A protein surface that mixes tyrosines and aliphatic side chains with charged groups poses two chemical problems at once: a binder must cover the nonpolar atoms, yet leave the polar ones with either a partner or access to water. The target here, a HEPN domain-containing protein from a Poribacteria bacterium, presented such a surface, built mostly from helices. All structures and effects on binding described here were predicted by computation, and none was measured in an experiment.

Target sequence: MMLTWQQWMNKSQASMTAARNSLMAEDLAAAVSRAYFAAFQAVTGILIKRGDKPNPATGNWGHTGTQNQFTVLIRQIRSKQRRLRQARQHFRNLYLARPYADYGDDSIFTTNTVEQLVRQAGQVVSLMQRLIEDGDI

Starting minibinder, 70 residues: EKEEKLIFEDENFKIFMRRDGNHLFIKILFSDDGSEESRELYEDHKSFLRNFGENDKDIKVKIKDEPLDQ

Co-folded model of the target and the binder:
Amino acid sequence: MMLTWQQWMNKSQASMTAARNSLMAEDLAAAVSRAYFAAFQAVTGILIKRGDKPNPATGNWGHTGTQNQFTVLIRQIRSKQRRLRQARQHFRNLYLARPYADYGDDSIFTTNTVEQLVRQAGQVVSLMQRLIEDGDI
Amino acid sequence: EKEEKLIFEDENFKIFMRRDGNHLFIKILFSDDGSEESRELYEDHKSFLRNFGENDKDIKVKIKDEPLDQ
Repeated sequence: MMLTWQQWMNKSQASMTAARNSLMAEDLAAAVSRAYFAAFQAVTGILIKRGDKPNPATGNWGHTGTQNQFTVLIRQIRSKQRRLRQARQHFRNLYLARPYADYGDDSIFTTNTVEQLVRQAGQVVSLMQRLIEDGDI
Repeated sequence: EKEEKLIFEDENFKIFMRRDGNHLFIKILFSDDGSEESRELYEDHKSFLRNFGENDKDIKVKIKDEPLDQ
């Protein structure tokens, strides 16, 4: 059944904790994957809080749909525009990193790269929480 | 030299990868429906690999695109 926006934000926090723990354990693929999920879940929560209706079969907009809906959403928010455009780019980077996270023995990521991606995820999640706290949505 | 391996597929991309010695070859087939959104997503993908895809000097990323039929 449909999750509430609070449940999506809670999933996002759990994913951020998992991403940071994976990074500390030097599991770079897991850290990237969990970082992406954290951002995806936070944006999904924001879209639901705005009153948008997700696909009833899945309870969300999918990976591509969530990207597109977030782009539409940030055009509608008058405050925090610089940070919102940055978060859009961070969310895009995390989405694009996902296909490469689980590729076998080969890796395109370094520890420094993954640290950057995890930080970007944290920035997306924090900004989504701030939108809620400040009443921007 | 390994055969190309499909590593990812969704409505936007099919991504193939193979390693040949010190080179990592990435082939991206993308949906080009003519929209600005599709082109931006593809360009962001290329920028991402350029900026985040180099993990040492011995790995080269070569991108090939092939738009869908009209």

The binder met the target with three strands and a helix. From the strands, Ile7, Ile15 and Met17 covered the target patch formed by Pro99, Tyr100 and Tyr103. From the helix, Leu41, His45 and Phe48 lay along the target between Arg92 and Tyr100, while Glu40 and Asp44 paired with target Arg88 and Arg92. Each trial altered the best design so far, called the template, and was judged against it.

Trial 1, M17R+F48T, scored far below the template. Binder Met17 had rested on target Tyr103, and Phe48 had spanned target Asn93, Leu96, Ala97 and Tyr100. The variant could not be placed reliably. A small threonine probably could not cover the same patch, although the new charge at position 17 may also have contributed.

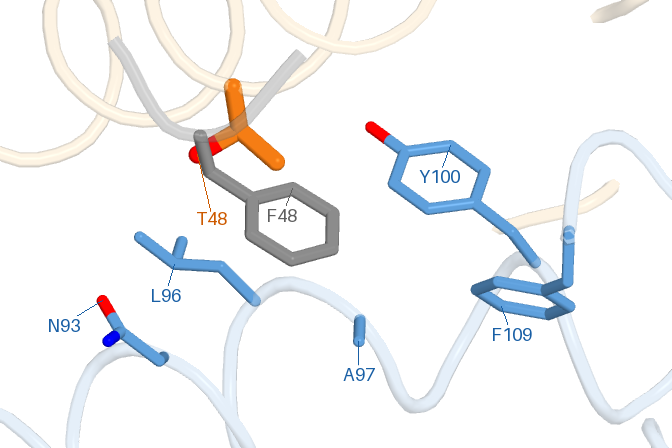
F48T beside target Asn93, Leu96, Ala97 and Tyr100, with the old side chain gray, the new one orange and target residues blue. Dashes in these pictures mark polar contacts in a single prediction; the text goes by what most predictions agree on, which may be fewer bonds.

In trial 2, M17H+I28T was expected to hurt binding. The binder's new histidine met target Asp105 instead of Tyr103, while position 28 only grazed target Tyr100 before and after. Both replacements made strand positions more polar, which may have weakened packing at the interface or within the binder.

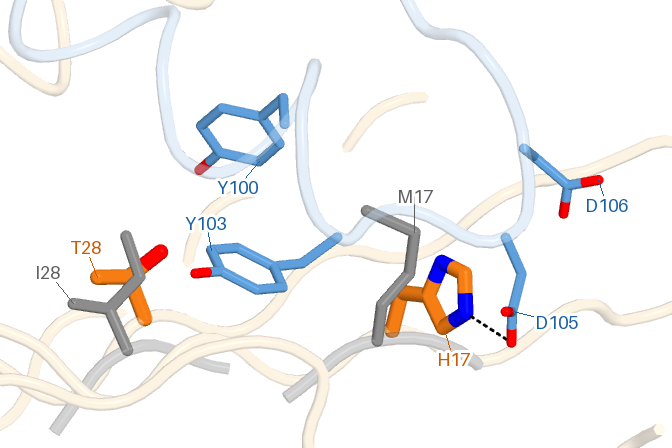
M17H+I28T with target Tyr100, Tyr103, Asp105 and Asp106.

Trial 3 introduced N12L+L41Q and scored far below the template. Binder Asn12 had hydrogen-bonded to target Thr64 and Tyr95, and Leu41 had lain against target Arg92 and Tyr95. No dependable arrangement emerged for the variant. A leucine side chain cannot form hydrogen bonds, and glutamine offers less nonpolar surface, so either replacement could have been responsible.

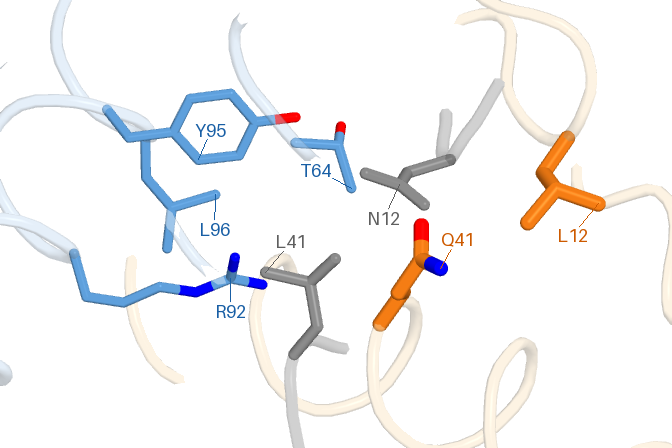
N12L+L41Q with target Thr64, Arg92, Tyr95 and Leu96.

With E37L+E40A, trial 4 scored below the template. Binder Leu37 made closer contact with target Asn68, but Ala40 gave up the salt bridge to target Arg88. Hydrogen bonds from binder Glu11 to target Thr64 and from binder Asn12 to target Tyr95 also disappeared. The added packing apparently did not repay these losses.

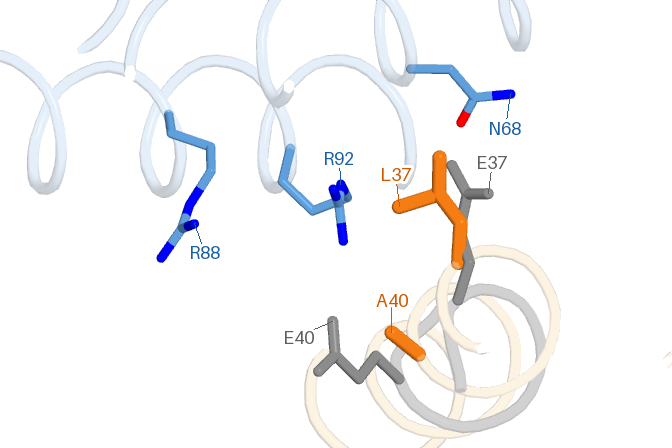
E37L+E40A with target Asn68, Arg88 and Arg92.

Trial 5, R19K+D56N, scored above the template and took its place. Binder Arg19 had formed a salt bridge with target Asp106, whereas Lys19 leaned on target Tyr103, and the neutral loop residue Asn56 just reached target Ile108. The binder shifted, bringing its Ile7 onto target Pro99 and its Phe8 onto target His63 and Tyr95, while its Glu11 and Asn12 lost their hydrogen bonds. The benefit may have come from this new seating more than from any one contact.

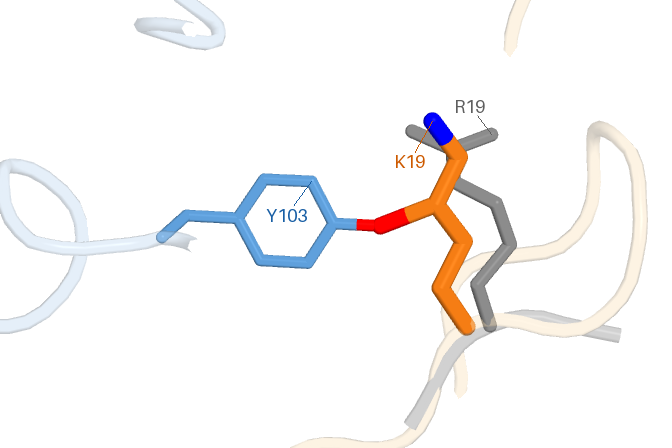
R19K beside target Tyr103, with the old binder laid onto the new pose.

The pair L24F+L49F in trial 6 was expected to hurt greatly. Binder Leu24 had touched target Tyr103, but Phe24 found no lasting partner; position 49 stayed against target Tyr100. The larger rings may have fitted poorly between the binder's sheet and helix.

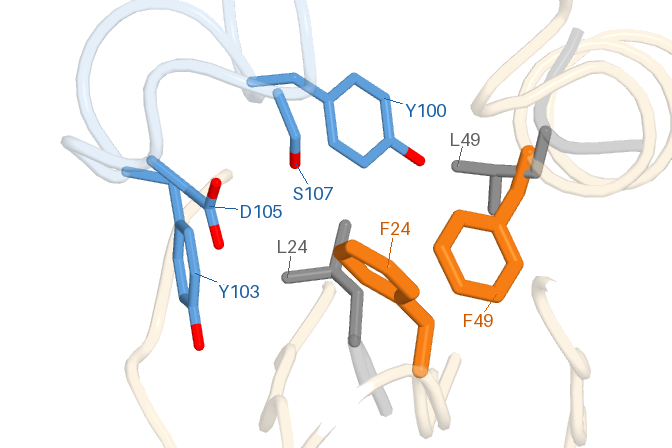
L24F+L49F with target Tyr100, Tyr103, Asp105 and Ser107.

Trial 7 combined D10E+I59L, which scored below the template. Binder Asp10 had hydrogen-bonded to both the backbone and the side chain of target Thr64, and the longer glutamate lost the backbone bond. Binder Leu59 reached target Ile108, but Phe8 left target His63 and Tyr95. The losses along the first strand may have outweighed the gains elsewhere.

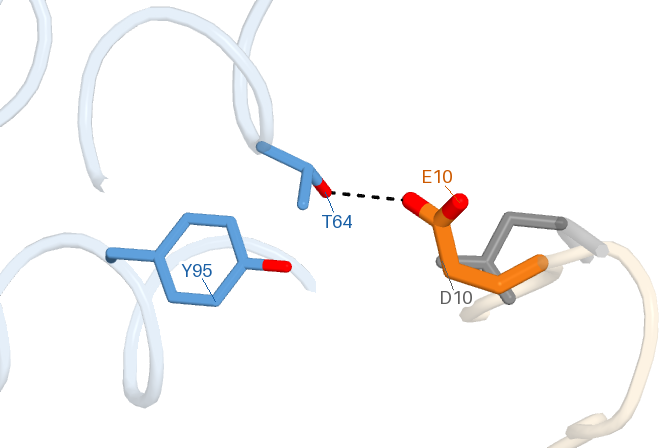
D10E near target Thr64 and Tyr95, with the old binder laid onto the new pose.

In trial 8, K5R+D10E scored far below the template. Binder Lys5 had only brushed target Asp102, whereas Arg5 hydrogen-bonded to the backbone of target Tyr103. Binder Glu10 again lacked the backbone bond to target Thr64, and Met17 came away from target Tyr103, losses that may have contributed to the decline.

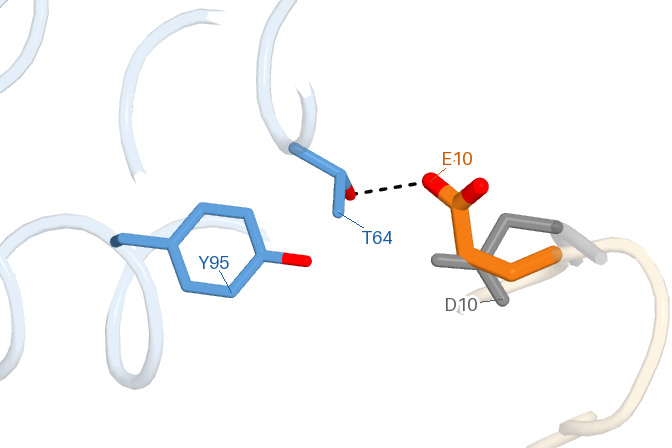
D10E beside target Thor64 and Tyr95, with the old binder superimposed on the new pose.

Trial 9, M17L+F52L, was expected to help and became the template, retaining R19K+D56N. Binder Leu17 preserved the contact with target Tyr103, and Leu52 reached target Phe109 as well as Ile108. Binder Lys5 also settled on target Tyr103, and Lys19 gained a salt bridge to target Asp105. The leucines perhaps allowed a better fit at this end of the site, even though binder Asp10 lost its backbone bond to target Thr64. Neither replacement was tested alone.

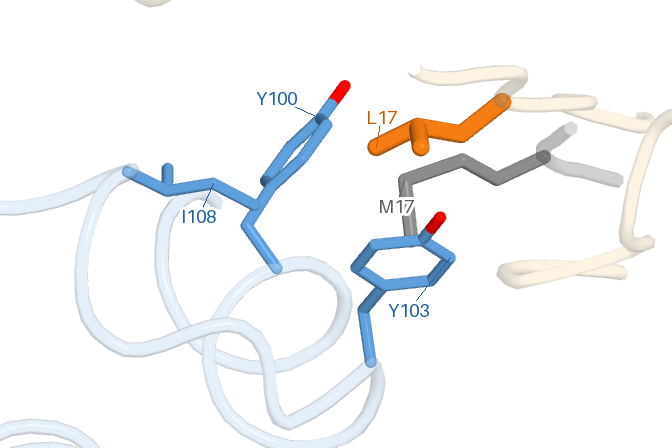
M17L with target Tyr100, Tyr103 and Ile108.

For trial 10, F48V+N55A scored far below the new template. Binder Phe48 had covered target Leu96, Ala97 and Tyr100, but valine reached only Asn93 and Leu96. Binder position 55 remained at the fringe of target Thr110 and Thr113, so loss of the ring was the likelier cause.

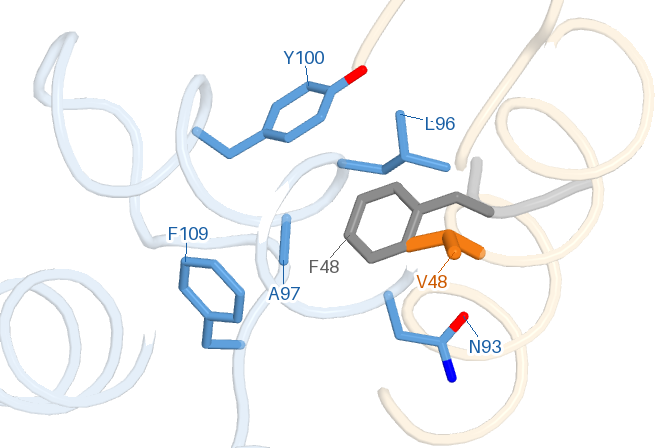
F48V with target Asn93, Leu96, Ala97, Tyr100 and Phe109.

The replacements L41H+H45W in trial 11 were expected to hurt severely. Binder His41 stayed on target Tyr95 and hydrogen-bonded to Asn68 and Arg92. Binder Trp45 spread over target Tyr95, Leu96, Pro99 and Tyr100, where histidine had met only Leu96. These richer contacts did not explain the result; crowding or the cost of burying a polar ring might have been involved.

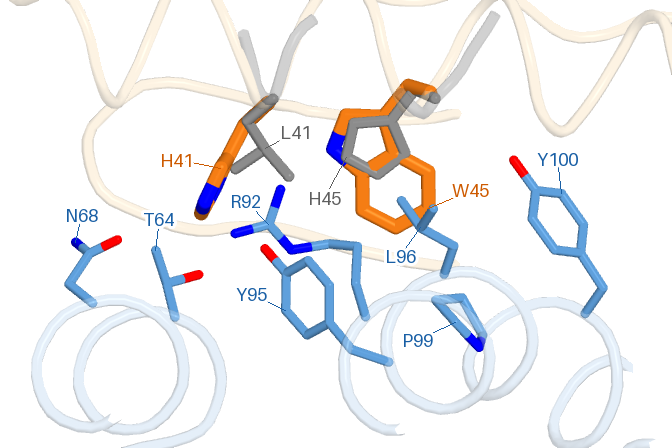
L41H+H45W with target Asn68, Arg92, Tyr95, Leu96, Pro99 and Tyr100.

Trial 12 applied K5R+D10E to the current template and scored about level with it, so the template was kept. Binder Arg5 added a hydrogen bond to the backbone of target Tyr103, and Glu10 maintained the bond to target Thr64. Unlike in trial 8, there was no backbone bond to Thr64 left to lose, which may explain why the same pair was now tolerated.

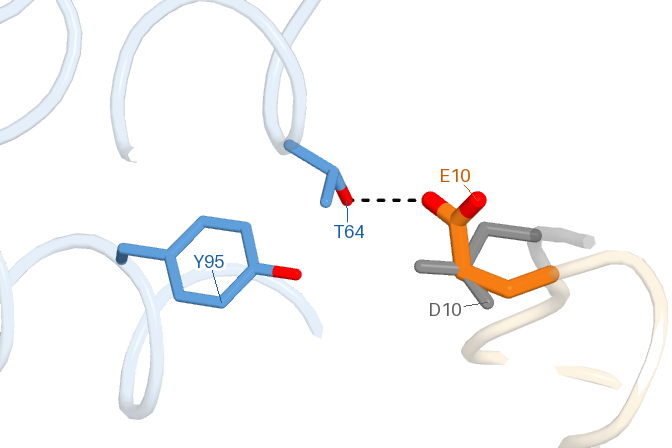
D10E with target Thr64 and Tyr95.

Trial 13, L24Y+L41F, scored far below the template. Binder Tyr24 still met target Ile108, and Phe41 added target Gln67 to the existing contacts with Arg92 and Tyr95. Elsewhere, binder Ile7 left target Tyr103 and binder Asp10 lost its bond to target Thr64, suggesting that the extra bulk disturbed the fit of the first strand.

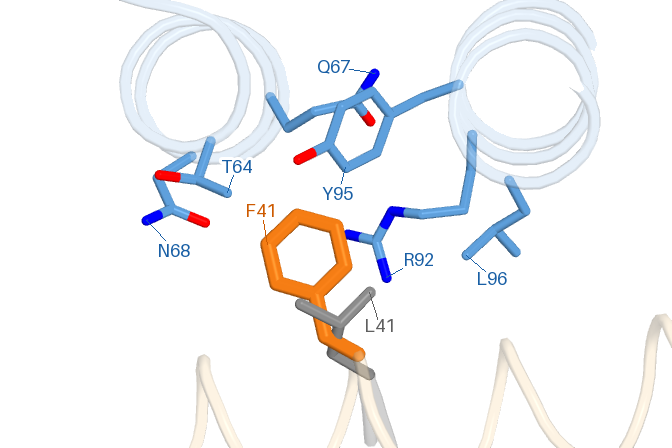
L41F with target Gln67, Asn68, Arg92, Tyr95 and Leu96.

In trial 14, K5R+I26V was expected neither to help nor to hurt, and was not carried forward. Binder Arg5 again bonded to the backbone of target Tyr103, while either side chain at binder position 26 merely skimmed target Tyr100. An extra hydrogen bond may bring little when water could supply a similar one.

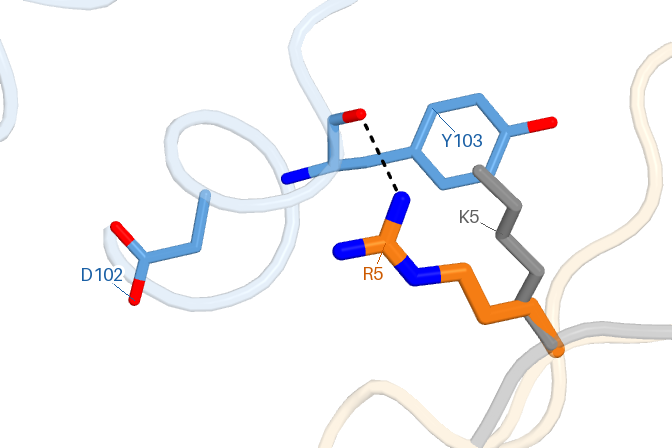
K5R with target Asp102 and Tyr103.

Trial 15 tested I28R+F48V and scored far below the template. Binder Val48 held target Leu96 but lost Ala97 and Tyr100. Binder position 28 had no persistent target contact in either form, so any harm from arginine probably arose within the binder's fold. The parallel with trial 10 again implicated the missing ring.

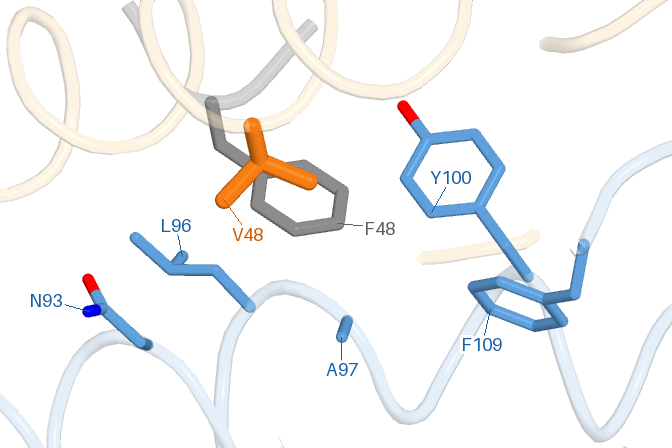
F48V beside target Asn93, Leu96, Ala97, Tyr100 and Phe109.

With K19R+L41P, trial 16 was expected to hurt greatly. Binder Lys19 had engaged target Asp105 and Ser107, and Leu41 had covered target Arg92 and Tyr95. The variant's position on the target was uncertain. Proline lacks a backbone amide hydrogen and plausibly disrupted the binder's helix, though its effect was not separated from that of arginine.

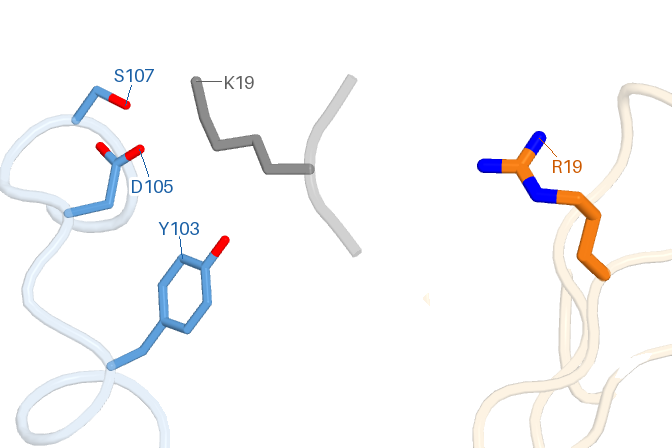
K19R near target Tyr103, Asp105 and Ser107, with the variant laid onto the earlier design's pose.

Trial 17, F8D+D10V, scored below the template. Binder Asp8 stayed on target Pro99 and formed a salt bridge with Arg98, but lost the ring's contact with Tyr95. Binder Val10 could not keep the hydrogen bond to target Thr64. The new charge pair seemingly failed to compensate.

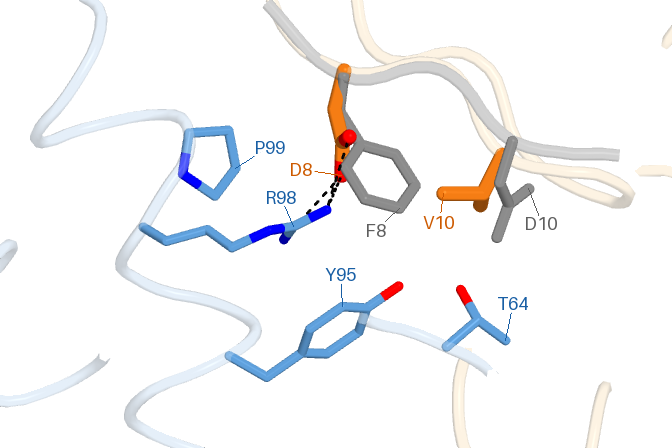
F8D+D10V with target Thr64, Tyr95, Arg98 and Pro99.

In trial 18, L24D+L49E scored far below the template. Binder Leu24 and Leu49 had lain against target Ile108 and Tyr100, respectively, and no trustworthy complex was obtained for the variant. Carboxylates are costly to remove from water, and in these nonpolar surroundings they probably destabilized the interface, the binder's fold or both.

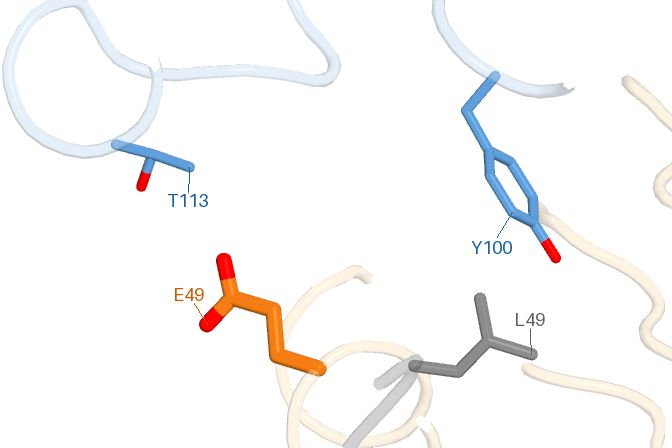
L49E near target Tyr100 and Thr113, with the variant laid onto the earlier design's pose.

The best design overall came from trial 9 and carried M17L+R19K+F52L+D56N. It scored far above the starting design, and its interface was predicted with confidence.

Final sequence: EKEEKLIFEDENFKIFLRKDGNHLFIKILFSDDGSEESRELYEDHKSFLRNLGENNKDIKVKIKDEPLDQ

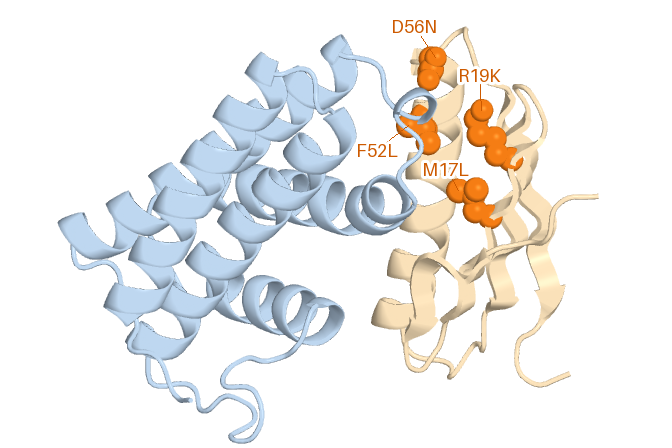
The whole final complex, with the target pale blue, the binder pale orange and the side chains that differ from the start as orange spheres.

For this target, the predictions favored a nonpolar center of well-matched size. On the binder's helix, this meant an aromatic Phe48 over target Leu96, Ala97 and Tyr100, supported by leucines: Leu41 on target Arg92 and Tyr95, Leu49 on target Tyr100, and Leu52 on target Ile108 and Phe109. On the strands, binder Ile7, Phe8 and Leu17 together covered target Tyr95, Pro99, Tyr100 and Tyr103, and binder Leu24 met target Ile108.

Around that center, the favored design supplied complementary polar groups. Binder Glu40 and Asp44 paired with target Arg88 and Arg92, binder Lys19 with target Asp105 and Ser107, binder Asp10 with target Thr64, and binder Asn56 with the backbone of target Ser107 and Ile108. Conservative replacements at binder positions 5, 10 and 26 were tolerated in the final template.

Because replacements came in pairs, the warnings for single positions remained inferences. The predictions disfavored designs that shrank binder Phe48, put rings or acids at positions 24 and 49, exchanged Leu41 for a polar residue, a ring or proline, or made position 28 polar. They favored preserving the fit of the nonpolar center and its polar rim over simply adding bulk or contacts.